The starting design is a 66-residue helical minibinder that finds no convincing place to sit on its target, a DUF1735 domain-containing protein from Xanthomonadaceae. Every structure and outcome here is a model's prediction, and none comes from an experiment.

Target sequence: MFLDAKNEFSTAQTIATANSTNVIDLTPLKAAARDVGVGQPVYLVLTTPTAMAGSSPTLTVALQTDDNAAFSSAATLFTSAALTPADFAKGPIVIPLPSGAEKYLRLSYTAGGTVSAGTVTAGLSLDAQRWKAYPRNYVA

Starting binder sequence: SHYLRRVYRLIEEFAREAGPKGANNLPYAREMVERYGASEDQLELFYRPMSRAPLRRLAEWVRRRQ

Folding the sequences together gives this model.
Amino acid sequence: MFLDAKNEFSTAQTIATANSTNVIDLTPLKAAARDVGVGQPVYLVLTTPTAMAGSSPTLTVALQTDDNAAFSSAATLFTSAALTPADFAKGPIVIPLPSGAEKYLRLSYTAGGTVSAGTVTAGLSLDAQRWKAYPRNYVA
Amino acid sequence: SHYLRRVYRLIEEFAREAGPKGANNLPYAREMVERYGASEDQLELFYRPMSRAPLRRLAEWVRRRQ
Repeated sequence: MFLDAKNEFSTAQTIATANSTNVIDLTPLKAAARDVGVGQPVYLVLTTPTAMAGSSPTLTVALQTDDNAAFSSAATLFTSAALTPADFAKGPIVIPLPSGAEKYLRLSYTAGGTVSAGTVTAGLSLDAQRWKAYPRNYVA
Repeated sequence: SHYLRRVYRLIEEFAREAGPKGANNLPYAREMVERYGASEDQLELFYRPMSRAPLRRLAEWVRRRQ
């Protein structure tokens, strides 16, 4: 697991429409990435330690950035589709961080349908280096 | 590049079908295709449409290139 408290947006946070419990300061992570080498990707990793339950439950995740830790001028870097329990059942969702991230990051969650159970763990990692387009043996 | 123009056209078509949030993801999707060769399943995480036809066409074009 390449997540730790400094690099976690959420640790088994109850799925509801809310912001992530933690804001991440990218300064230490960018310094570590420079020490490893130029262009080291940073990945967002999402899991649901407790699967979502309810009536058509979904979780939409937006990645937000700001130079201000209070997110007074937040910009959204991307917004996921409405992710389902089936999406998370396939394994961790691993998403490269886009260009344009400022000093601080947070996640903004939107719960869809009726969510009666479920938690999300979300964080950043330098170790998710296997995000590839396709395994070559599956391309026709 | 002719291939990349077709990919961008497909991404824009899909983003239009997915609505305003899909359009906001266009710069991100372009970066994912260009830098990481994003798969249909990876793009679907951001552009889950009422139809998968544009994503299927994108995946087909990626396969032909390889």

Each variant mutates the best design so far, which at first is the starting binder.

Problem: What comes of changing phenylalanine 46 to histidine, in helix 3?

Solution: The variant ranks worse and is dropped. The ring becomes more polar, but neither design has a reliable placement, so contacts cannot explain the result.

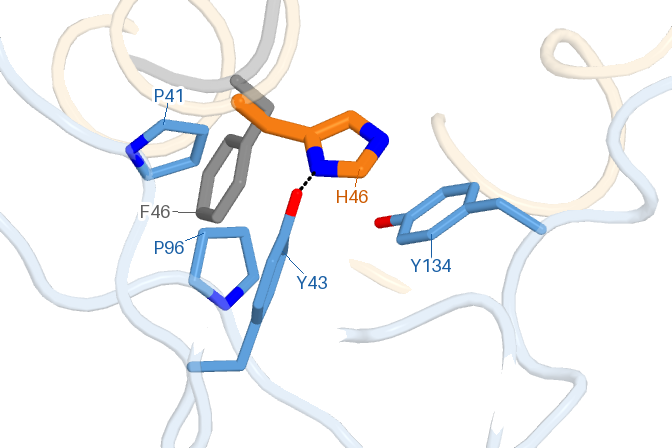
Phenylalanine 46 (old, gray) to histidine (new, orange), with target Pro41, Tyr43, Pro96 and Tyr134 in blue and the old binder overlaid on the new pose. Here and below, any dashes link polar atoms that lie close in one sampled model; the text goes by what most predictions agree on, which may be fewer bonds.

Problem: How does the binder fare with alanine 38 to lysine, in a loop, and arginine 48 to lysine, in helix 3?

Solution: It scores below the start, which stays. One mutation adds a positive charge and the other preserves one, but the docking is too uncertain to assign blame.

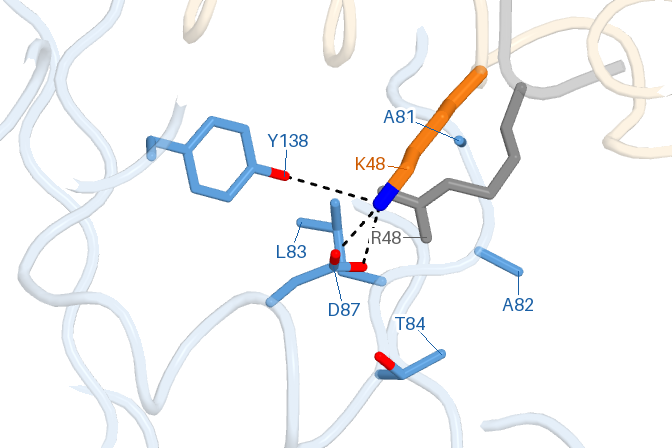
Arginine 48 to lysine, with target residues including Ala81, Leu83 and Asp87.

Problem: What about arginine 48 to tyrosine, with glutamine 66 to methionine at the chain's end?

Solution: By the model, this variant is less likely to bind, and it is discarded. Both side chains become more hydrophobic, yet no dependable interface appears.

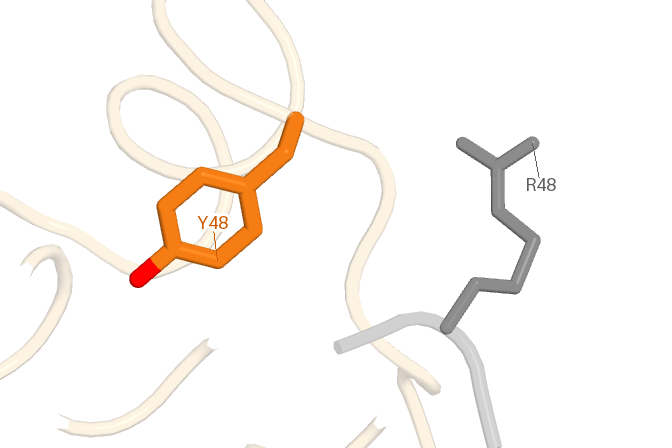
Arginine 48 to tyrosine, with the old binder overlaid on the new pose.

Problem: Where do methionine 32 to phenylalanine, in helix 2, and arginine 63 to glutamine, in helix 4, leave the design?

Solution: It ranks worse, so the start is retained. With a ring added and a charge removed, the binder still has no clear position, and the cause is unknown.

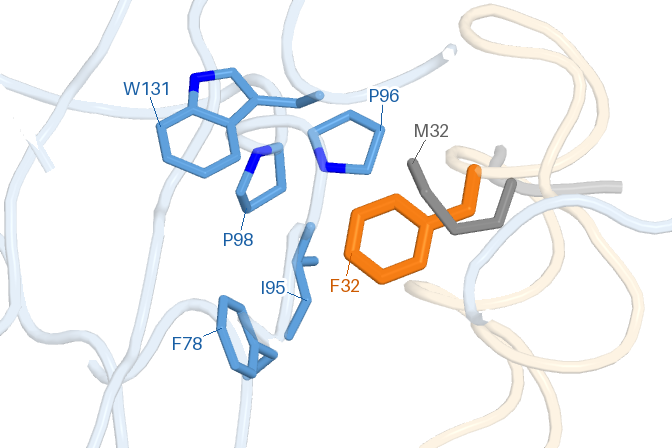
Methionine 32 to phenylalanine, with target residues including Phe78, Ile95 and Pro96.

Problem: What is the effect of tyrosine 36 to phenylalanine, in helix 2, with arginine 48 to methionine?

Solution: The pair scores below the start and is set aside. It removes a hydroxyl and a charge, but there are no trustworthy contacts to compare.

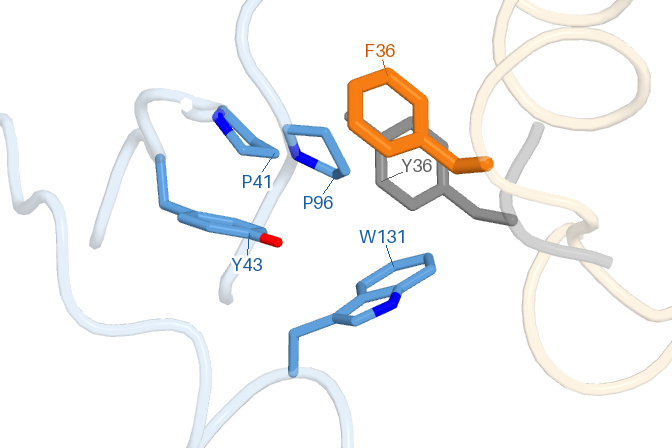
Tyrosine 36 to phenylalanine, with target Pro41, Tyr43, Pro96 and Trp131.

Problem: What follows from glutamate 17 to arginine, in helix 1, and leucine 58 to phenylalanine, in helix 4?

Solution: The variant ranks better and becomes the best design so far. The binder now has a defined position, although neither new residue consistently touches the target. The charge reversal or the larger hydrophobic side chain may act through the binder's own fold.

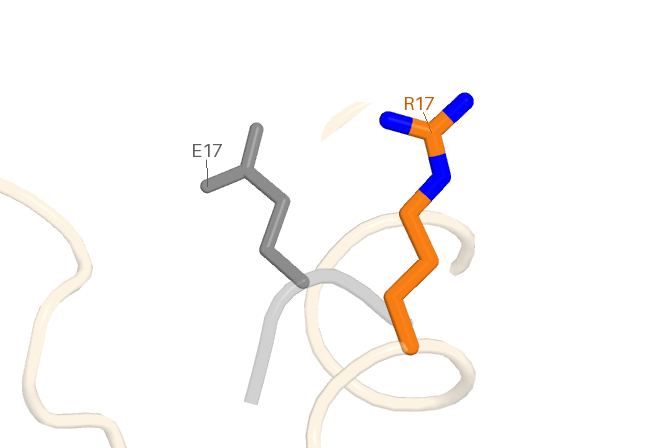
Glutamate 17 to arginine, with the old binder overlaid on the new pose.

Problem: How do proline 49 to glycine, in helix 3, and proline 54 to aspartate, in helix 4, compare?

Solution: Together they score above the best design so far, and both are kept. Neither proline has a lasting target contact; Gly49 now grazes target Ala81, while Asp54 stays unengaged. As the binder shifts, its Ala23 replaces its Lys21 against target Thr79, its Gln42 hydrogen-bonds to the backbone of target Val94, and its Arg48 meets target Ala81. Removing rigid prolines may let the helices settle differently, though neither mutation is tested alone.

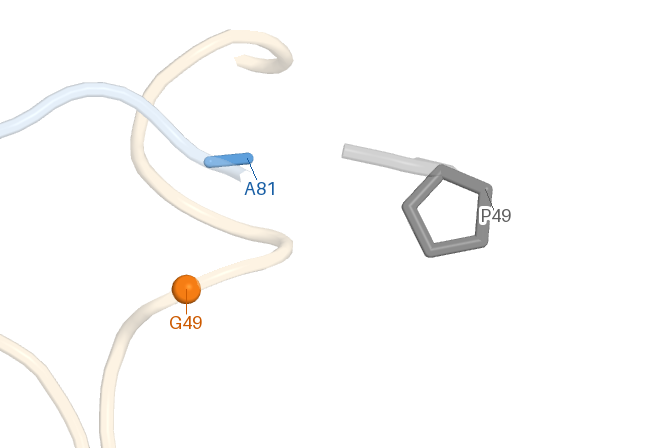
Proline 49 to glycine beside target Ala81, with the old binder overlaid on the new pose.

Problem: What does tyrosine 47 to leucine do in helix 3?

Solution: It makes binding far more likely, by the model, and is carried forward. Neither side chain reliably reaches the target, so contacts do not explain the gain. Leucine favors helices and may fit better within the binder.

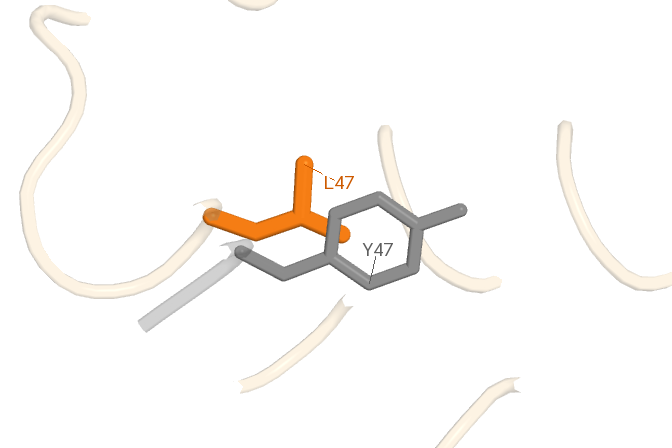
Tyrosine 47 to leucine, with no target residue near enough to draw.

Problem: What happens with phenylalanine 14 to tyrosine, in helix 1, and alanine 29 to valine, in helix 2?

Solution: This variant ranks far better and takes over as the best design so far. The binder repositions, though neither site holds a target contact before or after. The added hydroxyl or the branched valine could adjust how the helices fit together.

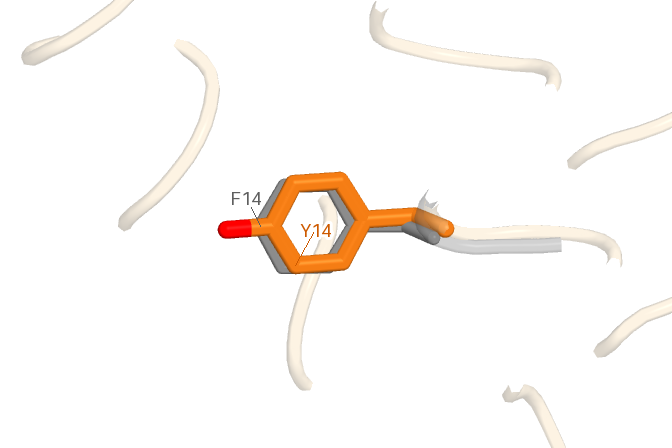
Phenylalanine 14 to tyrosine, with no target residue close by.

Problem: How does the design respond to glutamate 31 to tyrosine and methionine 32 to glutamine, both in helix 2?

Solution: It scores far below the best design so far, and neither mutation is kept. Binder Glu31 lies against target Pro98 and Ser99, hydrogen-bonding to the serine's backbone and side chain. In the shifted complex, Tyr31 covers target Pro96, Leu97 and Pro98 and bonds to the Leu97 backbone. Binder Met32 only brushes target Pro96, and Gln32 brushes both that residue and Ile95. Losing the serine bonds may outweigh the contacts gained here and elsewhere.

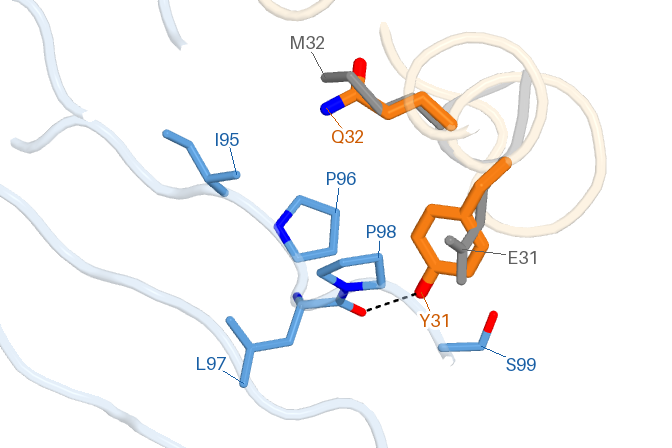
Glutamate 31 to tyrosine and methionine 32 to glutamine, with target Ile95 through Ser99.

Problem: What results from asparagine 25 to tyrosine, in helix 2?

Solution: The variant ranks far worse, so Asn25 stays. Tyrosine keeps asparagine's hydrogen bond to the backbone of target Thr79, adds one to the Ala81 backbone and leans on target Phe78. However, the binder moves: its Ala23 leaves target Thr79, its Tyr28 loses a bond to the target Pro96 backbone, and its Glu31 slides from target Pro98 to Pro96. The bulky ring seems to gain local contacts at its neighbors' expense.

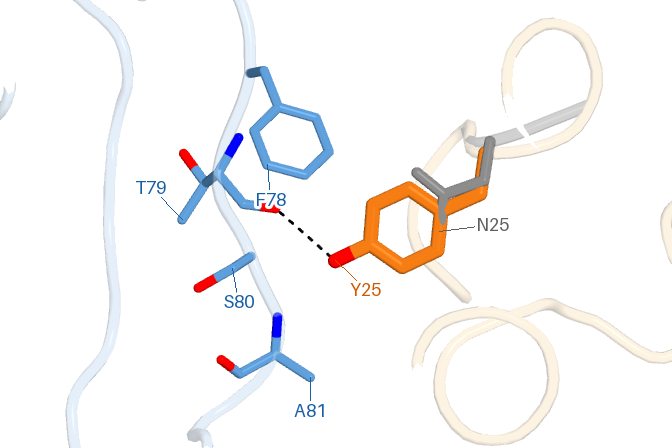
Asparagine 25 to tyrosine near target Phe78 through Ala81, with the old binder overlaid on the new pose.

Problem: What comes of histidine 2 to arginine, in helix 1, with glutamate 40 to aspartate, in helix 3?

Solution: The ranking is essentially unchanged, and the pair is not adopted. Neither position engages the target in either design. Binder Ser39 and Asp41 pick up contacts with target Arg136, to no evident benefit.

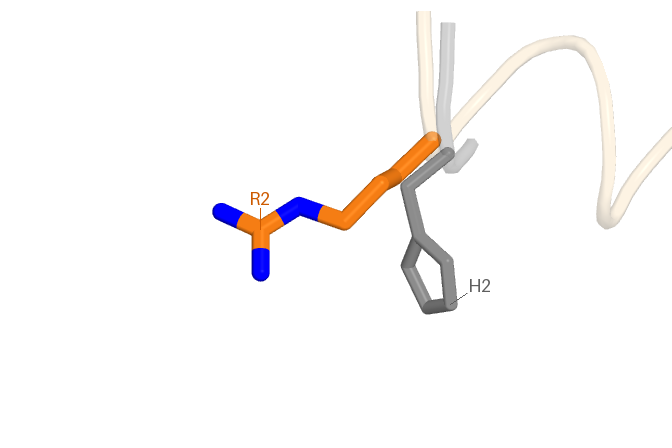
Histidine 2 to arginine, with no target residue in range.

Problem: How do glutamate 31 to alanine and arginine 48 to isoleucine fare together?

Solution: The model finds this variant far less likely to bind, and it is dropped. The binder no longer has a dependable placement. Alanine cannot reproduce Glu31's bonds to target Ser99, and isoleucine cannot form the salt bridge to target Asp87 that Arg48 makes while resting on target Ala81. Either loss, or both, could be responsible.

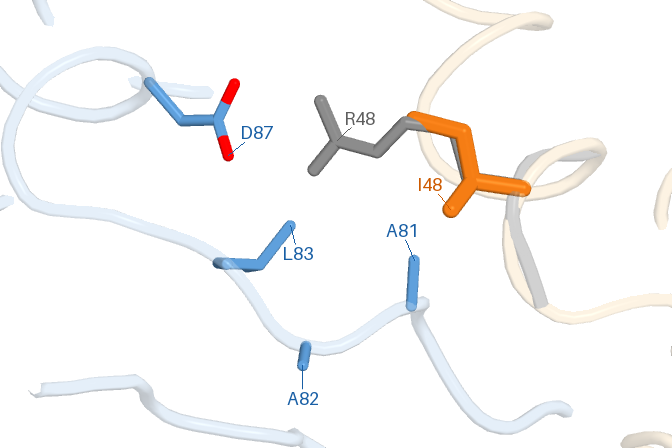
Arginine 48 to isoleucine near target Ala81, Ala82, Leu83 and Asp87, with the variant overlaid on the earlier pose.

Problem: What is the outcome of asparagine 25 to histidine?

Solution: Histidine scores far below asparagine and is not kept. It retains the backbone bond to target Thr79 and presses against that residue, but the binder shifts and its Ala23 loses touch with Thr79. New contacts with target Ile95 and Ala82 apparently do not compensate. As with tyrosine, a ring may be too bulky here.

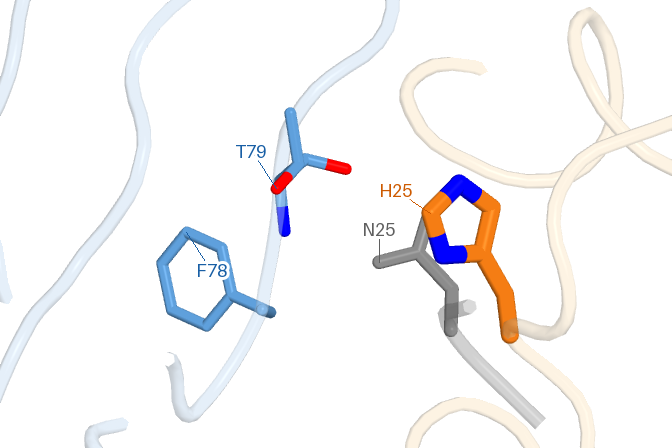
Asparagine 25 to histidine, with target Phe78 and Thr79.

Problem: What about tyrosine 36 to glycine, in helix 2, with leucine 45 to serine, in helix 3?

Solution: The variant ranks far worse and is discarded. Glycine gives up Tyr36's packing against target Pro41 and Pro96. Serine keeps Leu45's backbone hydrogen bond with target Ala81 but loses its contact with target Leu83, and the binder moves. Lost hydrophobic contact is a plausible cause, and glycine may also loosen the helix.

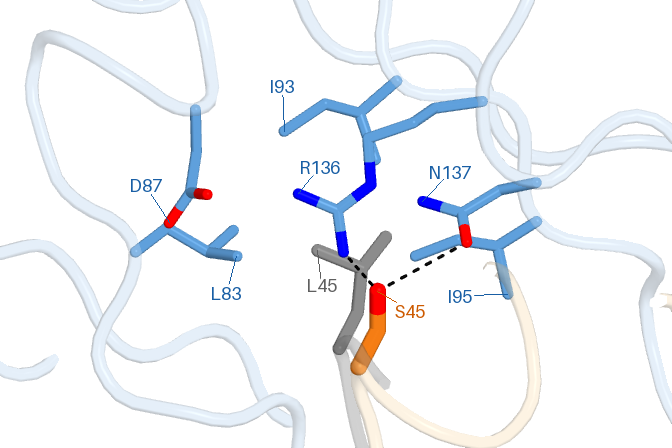
Leucine 45 to serine, with target residues including Leu83, Ile93 and Ile95.

Problem: How does asparagine 25 to glutamine compare?

Solution: It ranks worse, and the best design so far stands. The longer amide still bonds to the target Thr79 backbone and adds packing against target Phe78 and Thr79, while binder Arg48 comes off target Ala81. The penalty is smaller than for the rings, perhaps because a flexible chain is easier to accommodate.

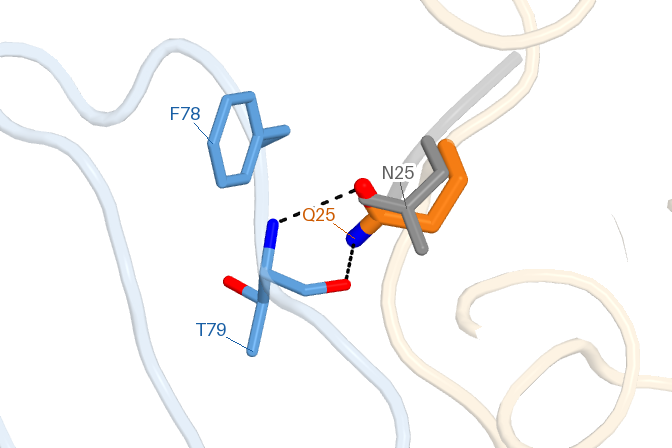
Asparagine 25 to glutamine, with target Phe78 and Thr79.

The overall best design carries Tyr14, Arg17, Val29, Leu47, Gly49, Asp54 and Phe58. It ranks far better than the start and has a confidently predicted interface.

Final binder sequence: SHYLRRVYRLIEEYARRAGPKGANNLPYVREMVERYGASEDQLELFLRGMSRADLRRFAEWVRRRQ

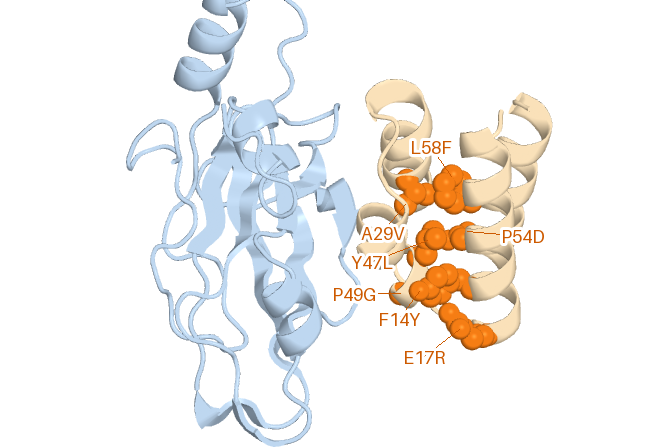
The final complex, with the target pale blue, the binder pale orange and side chains that differ from the start as orange spheres.

The predictions favor aromatic and hydrophobic side chains over this target's strands and neighboring loops. Binder Tyr28 covers target Phe78, Pro96 and Pro98, and binder Phe46 covers target Phe78 through Ser80 and Ile95. Binder Tyr36 meets target Pro41 and Pro96, binder Leu45 meets target Leu83, and the binder's small Ala23 rests on target Thr79.

They also favor well-placed polar groups. Binder Asn25, Tyr28, Gln42 and the Leu45 backbone hydrogen-bond to the target backbone at Thr79, Pro96, Val94 and Ala81, respectively. The binder's acidic Glu31 bonds to target Ser99, and its basic Arg48 pairs with target Asp87.

By the model, it is best to avoid enlarging Asn25, even when that adds contacts. Replacing Glu31 or Arg48 and shrinking Tyr36 or Leu45 also look unfavorable, though that evidence comes from paired mutations. The predicted gains all come from positions with little or no target contact, which suggests that the helical framework presenting the interface deserves as much care as the interface itself.